Interviewer: The target is a peptidylprolyl isomerase, with this sequence: MSAFVPVPGCATRFRVLNQAPPSAPVVERGDVVVVHAKGVVKETQKTFWSTKDPGQKPFEYTAGVGGVITGWDRGCLGARVGETRELDIPASEGYGAGGFPAWGIPPNGALVFEIEVLSVRGK

The starting minibinder is: QGGFPPLNFDIAHRYYRKLKEYVKKGLKIEKLRKEMYKDLFENVKGKKVAERIVDEFIKVMLKVIKKQ

Folding the sequences together gives this model.
């Protein structure tokens, strides 16, 4: 486990909770990535999304192309398969000053994600 | 209880607003689903991945809207 460091070019910071083997594939822009993830509103500590909840499954997405919030999209680049990392995402790289109250994310809500990289397709 | 990932800010807000309008006016959701898929798919490599995300977003947000 390491200290929090900034995601390059972002206010989002991350730390590695569980290291991957150094030979493991790396998440790069354009890769289809499968993860387990849990998202928490930092201020309230309330989980708003988890792939491990009943009826949920690992999340599959294309990395680095803007399909998810900025802090996540940029924060997962460079992770290796088998790594678990924690992202500390300020509101500016999440849902901003307005939040997403319908989803339980308050105005200026910072988000914390724990993300386990399960696989990267094509690698 | 969320079943969808943290979608791009602009896409999430745009389609939540549109979904509310469609529900209020009794419009068919299918057109909105296709529109959202197109917006998301232009930047996502997997067609099946994009379809799943759109379906989960609509499912979850409909629950929210109907409880208001």
């Amino acid at each position: 486990m390491s200290a929090f460091v900034p995601v390059p070019g972002c206010a989002t910071r991350f730390r590695v909770l569980n290291q991957a083997p150094p030979s493991a594939p790396v998440v790069e822009r354009g890769d289809v990535v499968v993860v387990h993830a849990k998202g928490v509103v930092k201020e309230t500590q309330k989980t708003f999304w988890s792939t491990k909840d009943p009826g949920q499954k690992p999340f599959e997405y294309t990395a680095g192309v803007g399909g998810v919030i900025t802090g996540w999209d940029r924060g997962c680049l460079g992770a290796r398969v088998g790594e678990t990392r924690e992202l500390d995402i300020p509101a500016s790289e999440g849902y901003g000053a307005g939040g997403f109250p319908a989803w339980g994310i308050p105005p200026n809500g910072a988000l914390v994600f724990e993300i386990e990289v399960l696989s990267v397709r094509g690698k | 209880q969320g079943g969808f990932p943290p979608l791009n800010f602009d896409i999430a807000h745009r389609y939540y607003r549109k979904l509310k309008e469609y529900v209020k006016k009794g419009l068919k959701i299918e057109k909105l689903r296709k529109e959202m898929y197109k917006d998301l798919f232009e930047n996502v490599k997997g067609k099946k991945v994009a379809e799943r995300i759109v379906d989960e977003f609509i499912k979850v947000m409909l629950k929210v809207i109907k409880k208001q």

Designer: All structures and binding changes here are computed predictions, not measurements.

Interviewer: Suppose someone swaps L7D into the binder. Is that an upgrade?

Designer: No, a large predicted downgrade. The binder's loop residue Leu7 makes a backbone hydrogen bond to target Tyr95, and with aspartate no reliable pose emerges. Aspartate has the same backbone, so the likely trouble is a charge beside a greasy surface. The starting design stays the parent, the best so far.

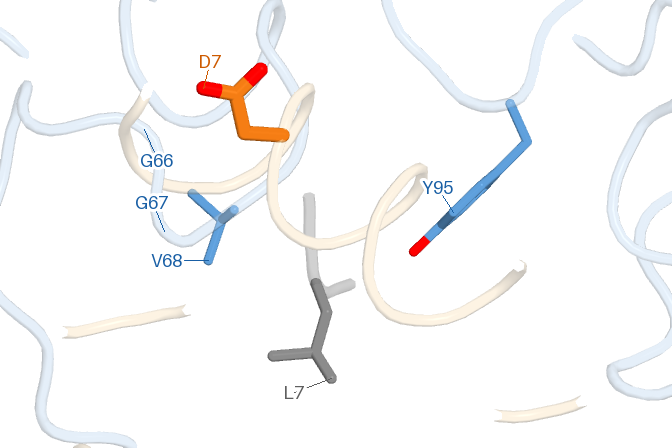
L7D laid onto the parent's pose near target Gly66, Gly67, Val68 and Tyr95, with the old side chain gray, the new one orange and target residues blue. In every panel, a dashed line is a polar contact in that particular model; some don't hold up in repeat predictions, and the text doesn't count them.

Interviewer: Is P5S an upgrade or a downgrade?

Designer: A predicted downgrade. Binder Pro5 rests against target Trp49 and Phe59, while the serine design cannot be placed with confidence. A small polar residue probably gives up both nonpolar contact and loop stiffness.

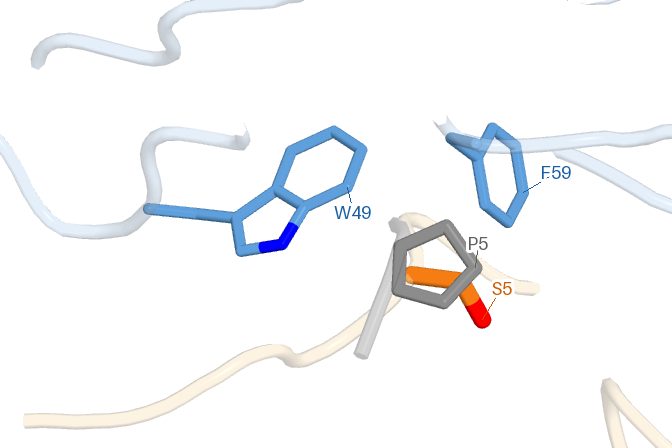
P5S beside target Trp49 and Phe59.

Interviewer: Does V49E make it bind better?

Designer: No, predicted binding stays about the same, so valine remains. In the binder's third helix, both residues lean on target Glu60. Glutamate adds a salt bridge to target Lys57, but repulsion from Glu60 may cancel the benefit.

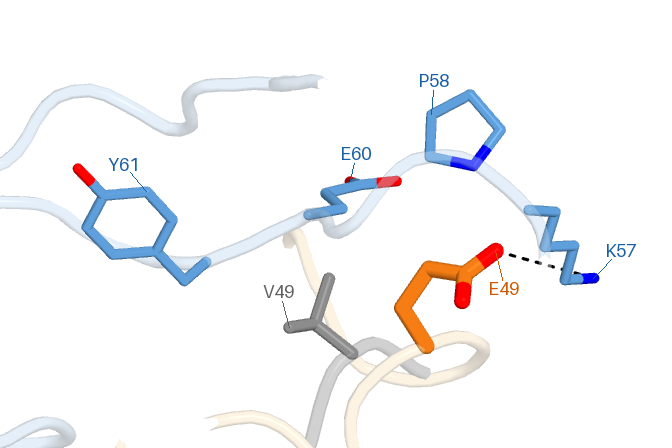
V49E with target Lys57, Pro58, Glu60 and Tyr61.

Interviewer: Would swapping in F9A+G46D be an upgrade?

Designer: Yes, a predicted upgrade, and the new parent. In the binder's first helix, Ala9 still touches target Tyr95, so that contact needs no ring. Loop residue Gly46 only grazes target Thr62, whereas aspartate lies against target Glu60 despite their like charges. These contacts don't explain the gain, and neither replacement can take the credit alone.

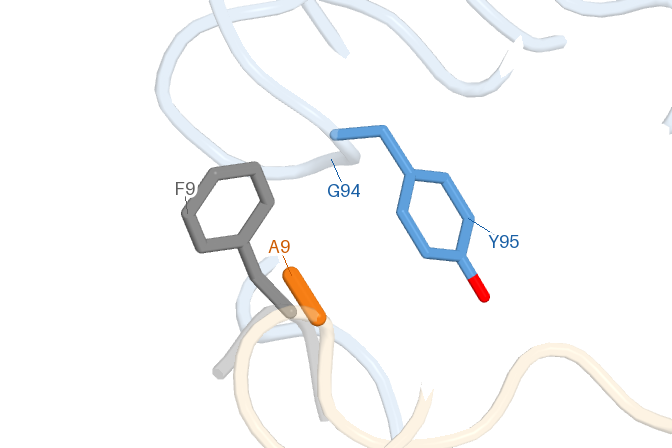
F9A beside target Gly94 and Tyr95.

Interviewer: Upgrade or downgrade for Y16T+D46W?

Designer: A downgrade in the model. Tyr16, in the binder's first helix, covers target Phe100 and Ala102; the shorter threonine reaches only Phe100. Binder Trp46 leaves target Glu60 for Tyr61, Thr62, Gly67 and Val68. Either replacement could be responsible, and touching more surface does not guarantee improvement.

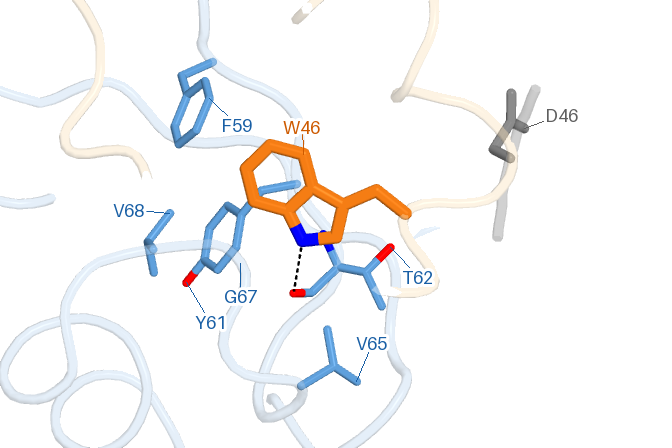
D46W, with the parent laid onto the new pose, near target Tyr61, Thr62, Gly67 and Val68.

Interviewer: Does G26S improve binding?

Designer: Yes, predicted binding goes up, and Ser26 joins the parent. Neither residue at this binder loop position keeps contact with the target. Elsewhere, binder Asp46 and Val49 settle against target Val32, and binder Ile53 leaves target Phe59. Serine may restrict the loop and shift the helices, but that is an inference.

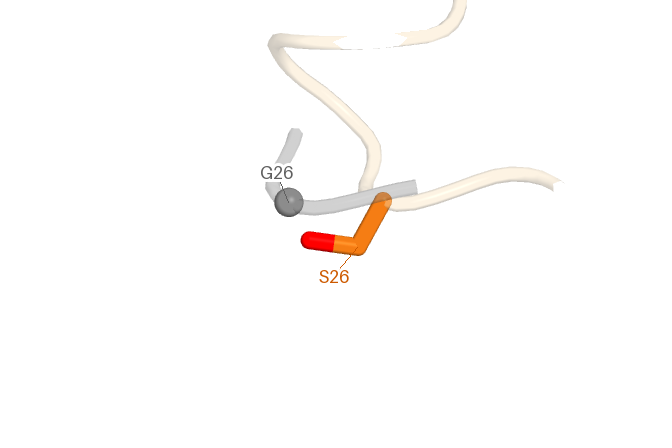
G26S, with no target residue near enough to draw.

Interviewer: Suppose H13Y goes in. An upgrade?

Designer: No, a large computed downgrade. His13, in the binder's first helix, hydrogen-bonds to the backbone of target Gly99 and lies against Phe100. Tyrosine bonds to the target backbone at Tyr95 and Gly99 but loses the Phe100 contact. The smaller ring seems better sized to bond and pack at once.

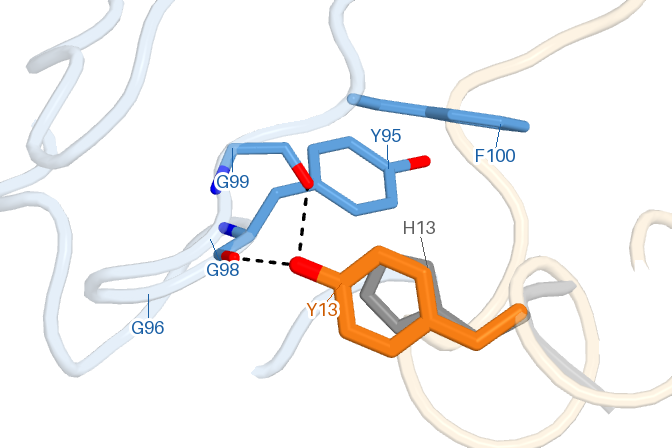
H13Y near target Tyr95, Gly99 and Phe100.

Interviewer: Is the V60N design an upgrade or a downgrade?

Designer: A predicted upgrade, so it becomes the parent. Val60, in the binder's third helix, hardly reaches target Trp103. Asparagine hydrogen-bonds to it, plausibly because an amide can pair with tryptophan's ring NH. Binder Glu56 also gains a salt bridge to target Lys57.

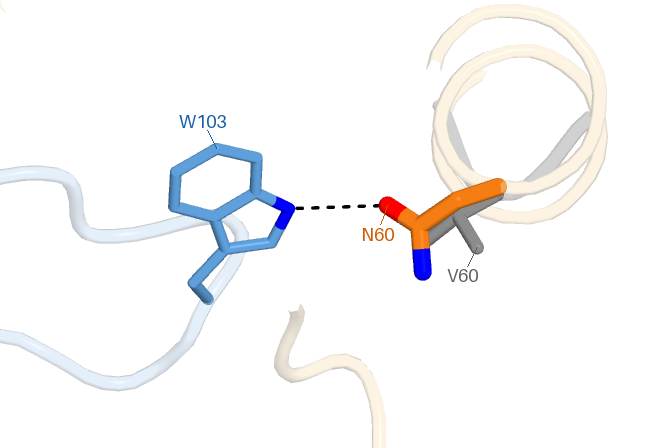
V60N beside target Trp103.

Interviewer: Does D46W on its own help binding?

Designer: No, it is predicted to bind far worse. In this parent, binder Asp46 touches target Val32 and forms a salt bridge with target Arg121. The tryptophan design has no dependable pose. Lost charge or added bulk could be the cause, and this replacement may also have hurt Y16T+D46W.

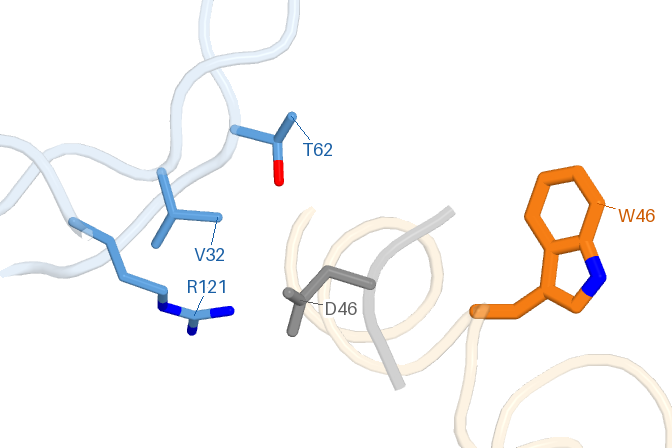
D46W laid onto the parent's pose near target Val32, Thr62 and Arg121.

Interviewer: Would P6L+N8P be an upgrade?

Designer: No, a steep predicted downgrade. Binder Pro6 nestles among target Trp49, Ile69, Trp72 and Phe113; leucine trades Trp49 for Phe59 and Val68. In the same binder loop, Asn8 hydrogen-bonds to the backbone of target Gly66 and Gly67. Proline, lacking both the side-chain amide and a backbone NH, merely touches Gly67 and Val68. Binder Asn60 also loses its bond. The two replacements' effects can't be separated.

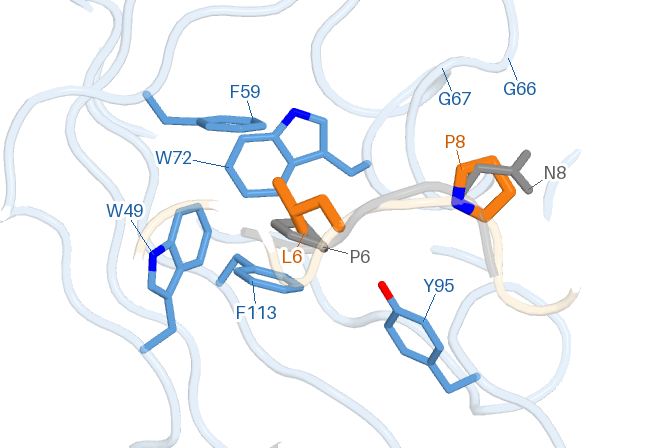
P6L+N8P among target Trp49, Phe59, Gly66, Gly67, Trp72 and Phe113.

Interviewer: Is F57Y a step up or down?

Designer: Neither; a sideways move in the prediction, so phenylalanine stays. Both rings reach from the binder's third helix to target Trp103, and the added hydroxyl finds no evident partner.

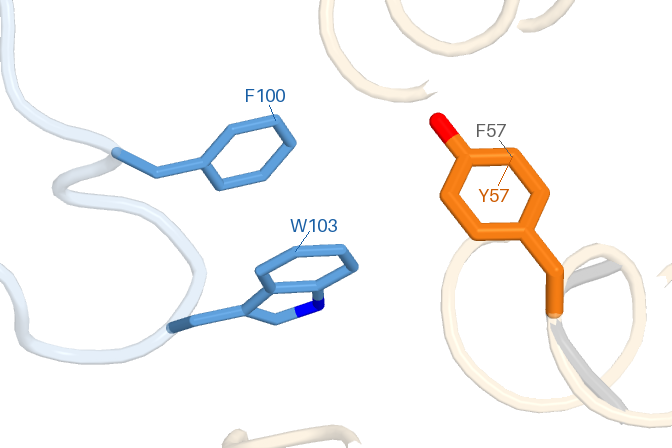
F57Y beside target Phe100 and Trp103.

Interviewer: Does G3S+P6L bind better?

Designer: No, computed binding is far worse. Binder Gly3 skims target Phe48, Trp49 and Trp103, while serine makes a backbone hydrogen bond to target Gln56. Binder Leu6 occupies proline's pocket but loses the backbone bond to target Ile69. Binder Pro5 also leaves Trp49, and binder Asn60 loses its bond. Both designs with P6L fare badly, suggesting that proline's shape matters, though neither isolates it.

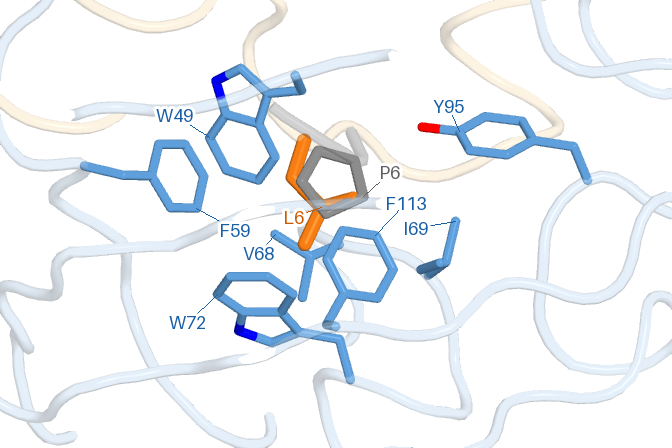
P6L among target Trp49, Phe59, Val68, Ile69, Trp72 and Phe113.

Interviewer: Suppose someone makes Y16V+R52Y. Is that an upgrade?

Designer: No, a large modelled downgrade. Binder Val16 keeps target Phe100 but loses Ala102, as threonine does. Arg52, in the binder's third helix, forms a salt bridge with target Glu60; tyrosine instead touches and hydrogen-bonds to target Gln56. Binder Asp46 also loses target Val32 and Arg121. Shorter reach and lost charge pairing may both contribute.

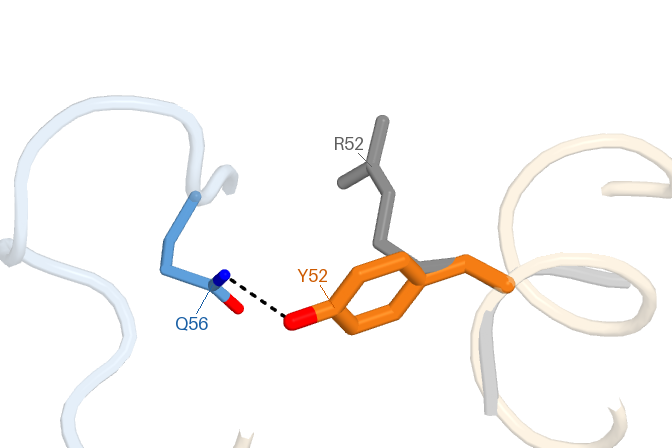
R52Y near target Gln56, with the parent laid onto the new pose.

Interviewer: And N60A, upgrade or downgrade?

Designer: A large predicted downgrade. Binder Asn60 hydrogen-bonds to target Trp103, which alanine only brushes. Since valine also trails asparagine here, the polar bond is probably what counts.

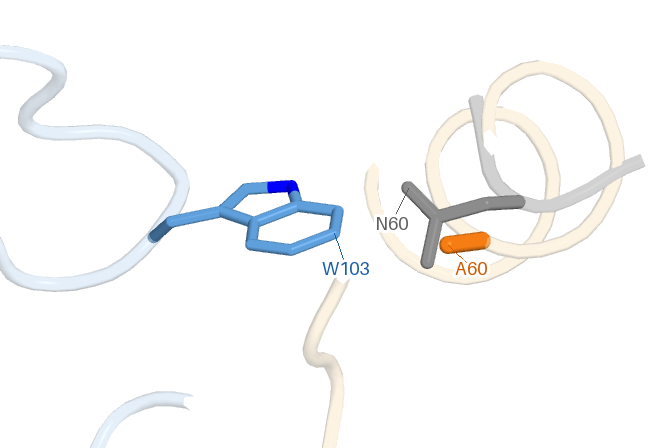
N60A beside target Trp103.

Interviewer: Does N43K strengthen binding?

Designer: Yes, predicted binding rises, and this becomes the parent. In the binder's second helix, asparagine only grazes target Val65, and lysine only grazes Val65 and Gly66. The benefit may be indirect: neighbouring binder Val44 now rests on target Thr62 and makes a backbone hydrogen bond to it.

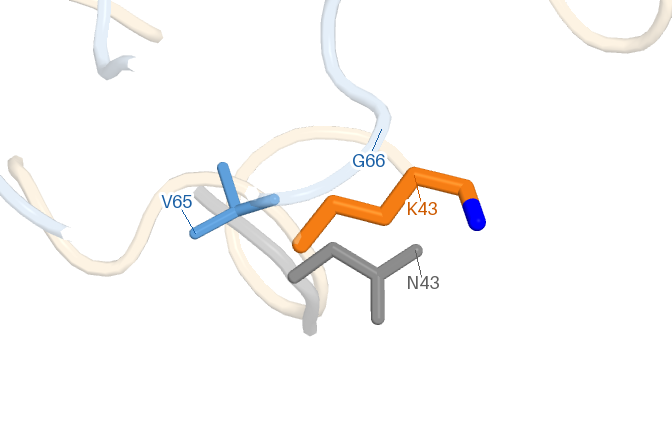
N43K near target Val65 and Gly66.

Interviewer: Would putting in F4E+E56F be an upgrade?

Designer: No, a large predicted downgrade. Binder Glu4 still touches target Trp103, but puts a charge where an aromatic ring was. Binder Phe56 gives up the salt bridge to target Lys57 and scarcely reaches target Gln56. Binder Asn60 loses its bond too. Either replacement could account for the drop.

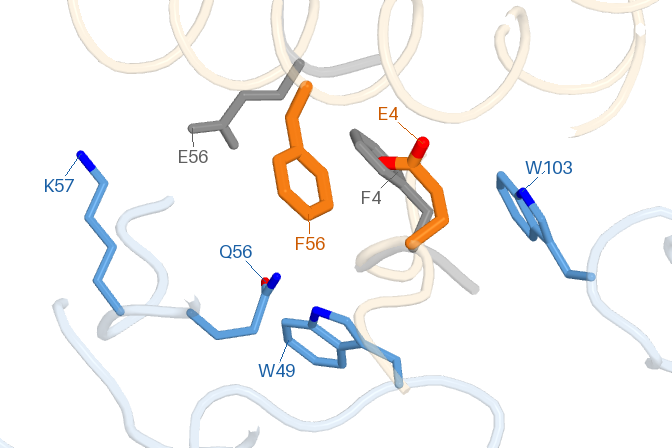
F4E+E56F with target Trp49, Gln56, Lys57 and Trp103.

Interviewer: Is Q1W an upgrade or a downgrade?

Designer: Neither; predicted binding holds level, and the parent stays. The binder's terminal Gln1 lightly brushes target Thr47, Phe48, Trp49 and Asp53, and tryptophan makes no lasting contact. This end is probably too mobile to use a large ring.

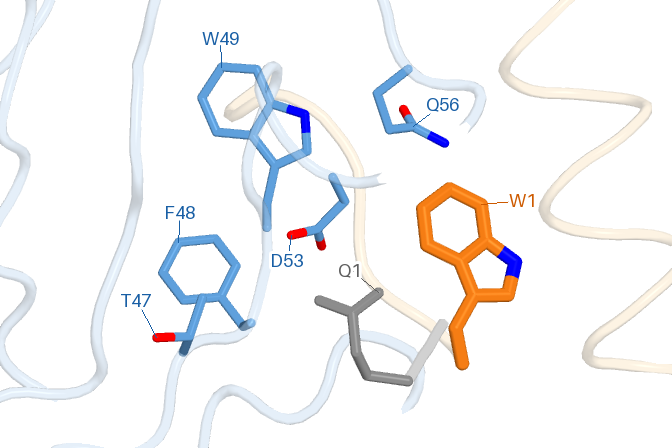
Q1W near target Thr47, Phe48, Trp49, Asp53 and Gln56.

Interviewer: Does N8A make it bind better?

Designer: No, it is expected to bind worse. Binder Ala8 keeps the backbone bond to target Gly67 and touches Val68, but lacks the amide that bonds to target Gly66. Binder Arg52 and Glu56 also lose their salt bridges. Asparagine seems to help seat the loop, which fits the P6L+N8P result.

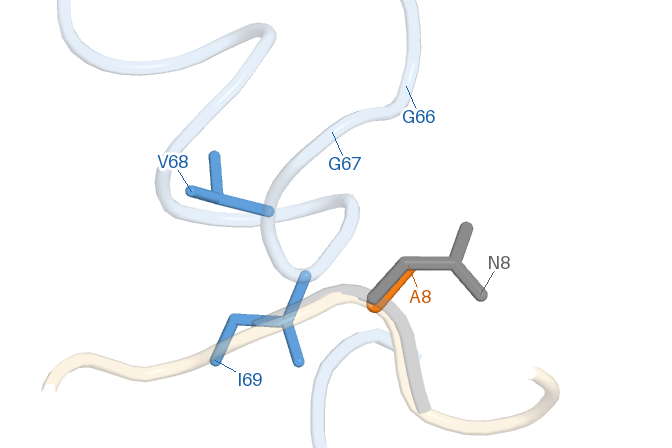
N8A beside target Gly66, Gly67, Val68 and Ile69.

Interviewer: Suppose someone swaps in Q1E+M61I. An upgrade?

Designer: No, more of a wash in the prediction, so neither is kept. Binder Glu1 finds no stable partner. In the binder's third helix, Ile61 meets target Phe100 and Trp103 as methionine does, so either nonpolar side chain appears to serve.

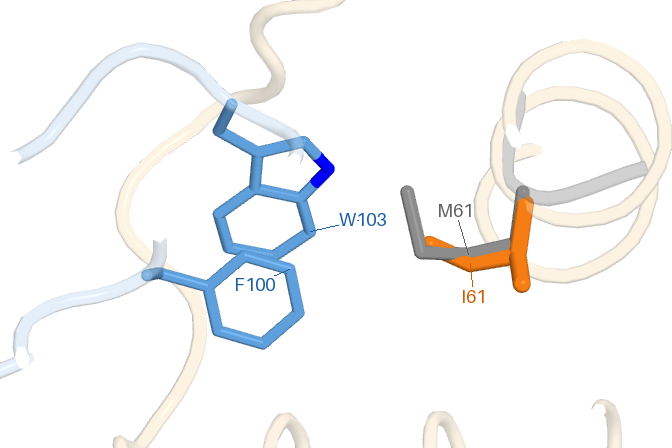
M61I beside target Phe100 and Trp103.

Interviewer: Which design ranks best overall?

Designer: The one carrying F9A+G26S+N43K+G46D+V60N. It is predicted to bind far better than the start, with a confidently modelled interface. Its sequence is: QGGFPPLNADIAHRYYRKLKEYVKKSLKIEKLRKEMYKDLFEKVKDKKVAERIVDEFIKNMLKVIKKQ

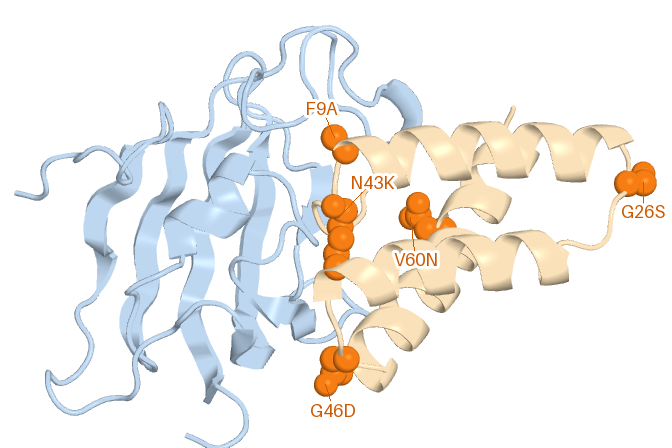
The whole final complex, with the target pale blue, the binder pale orange and side chains that differ from the start as orange spheres.

Interviewer: So what does this target want from a binder?

Designer: The predictions favor a binder loop with Pro5 against target Trp49 and Phe59, and Pro6 in the pocket of target Trp49, Ile69, Trp72 and Phe113. Binder Leu7 and Asn8 follow, holding target Tyr95, Gly66 and Gly67 through hydrogen bonds.

Around target Phe100 and Trp103, they favor the binder's His13 and Asn60 as hydrogen-bonding partners, surrounded by aromatic or nonpolar side chains at positions 4, 16, 57 and 61. The binder's Asp46, Arg52 and Glu56 supply charges opposite to target Arg121, Glu60 and Lys57, respectively. The evidence for binder positions 4, 6, 16, 52, 56 and 61 comes only from paired replacements.

On the binder, the predictions argue against replacing the loop prolines, putting aspartate at 7, removing the amides at 8 or 60, or adding bulky rings at 13 or 46. Positions 1, 49, 57 and 61 tolerate the replacements tried, while Ser26 and Lys43 are favored despite having little or no contact with the target.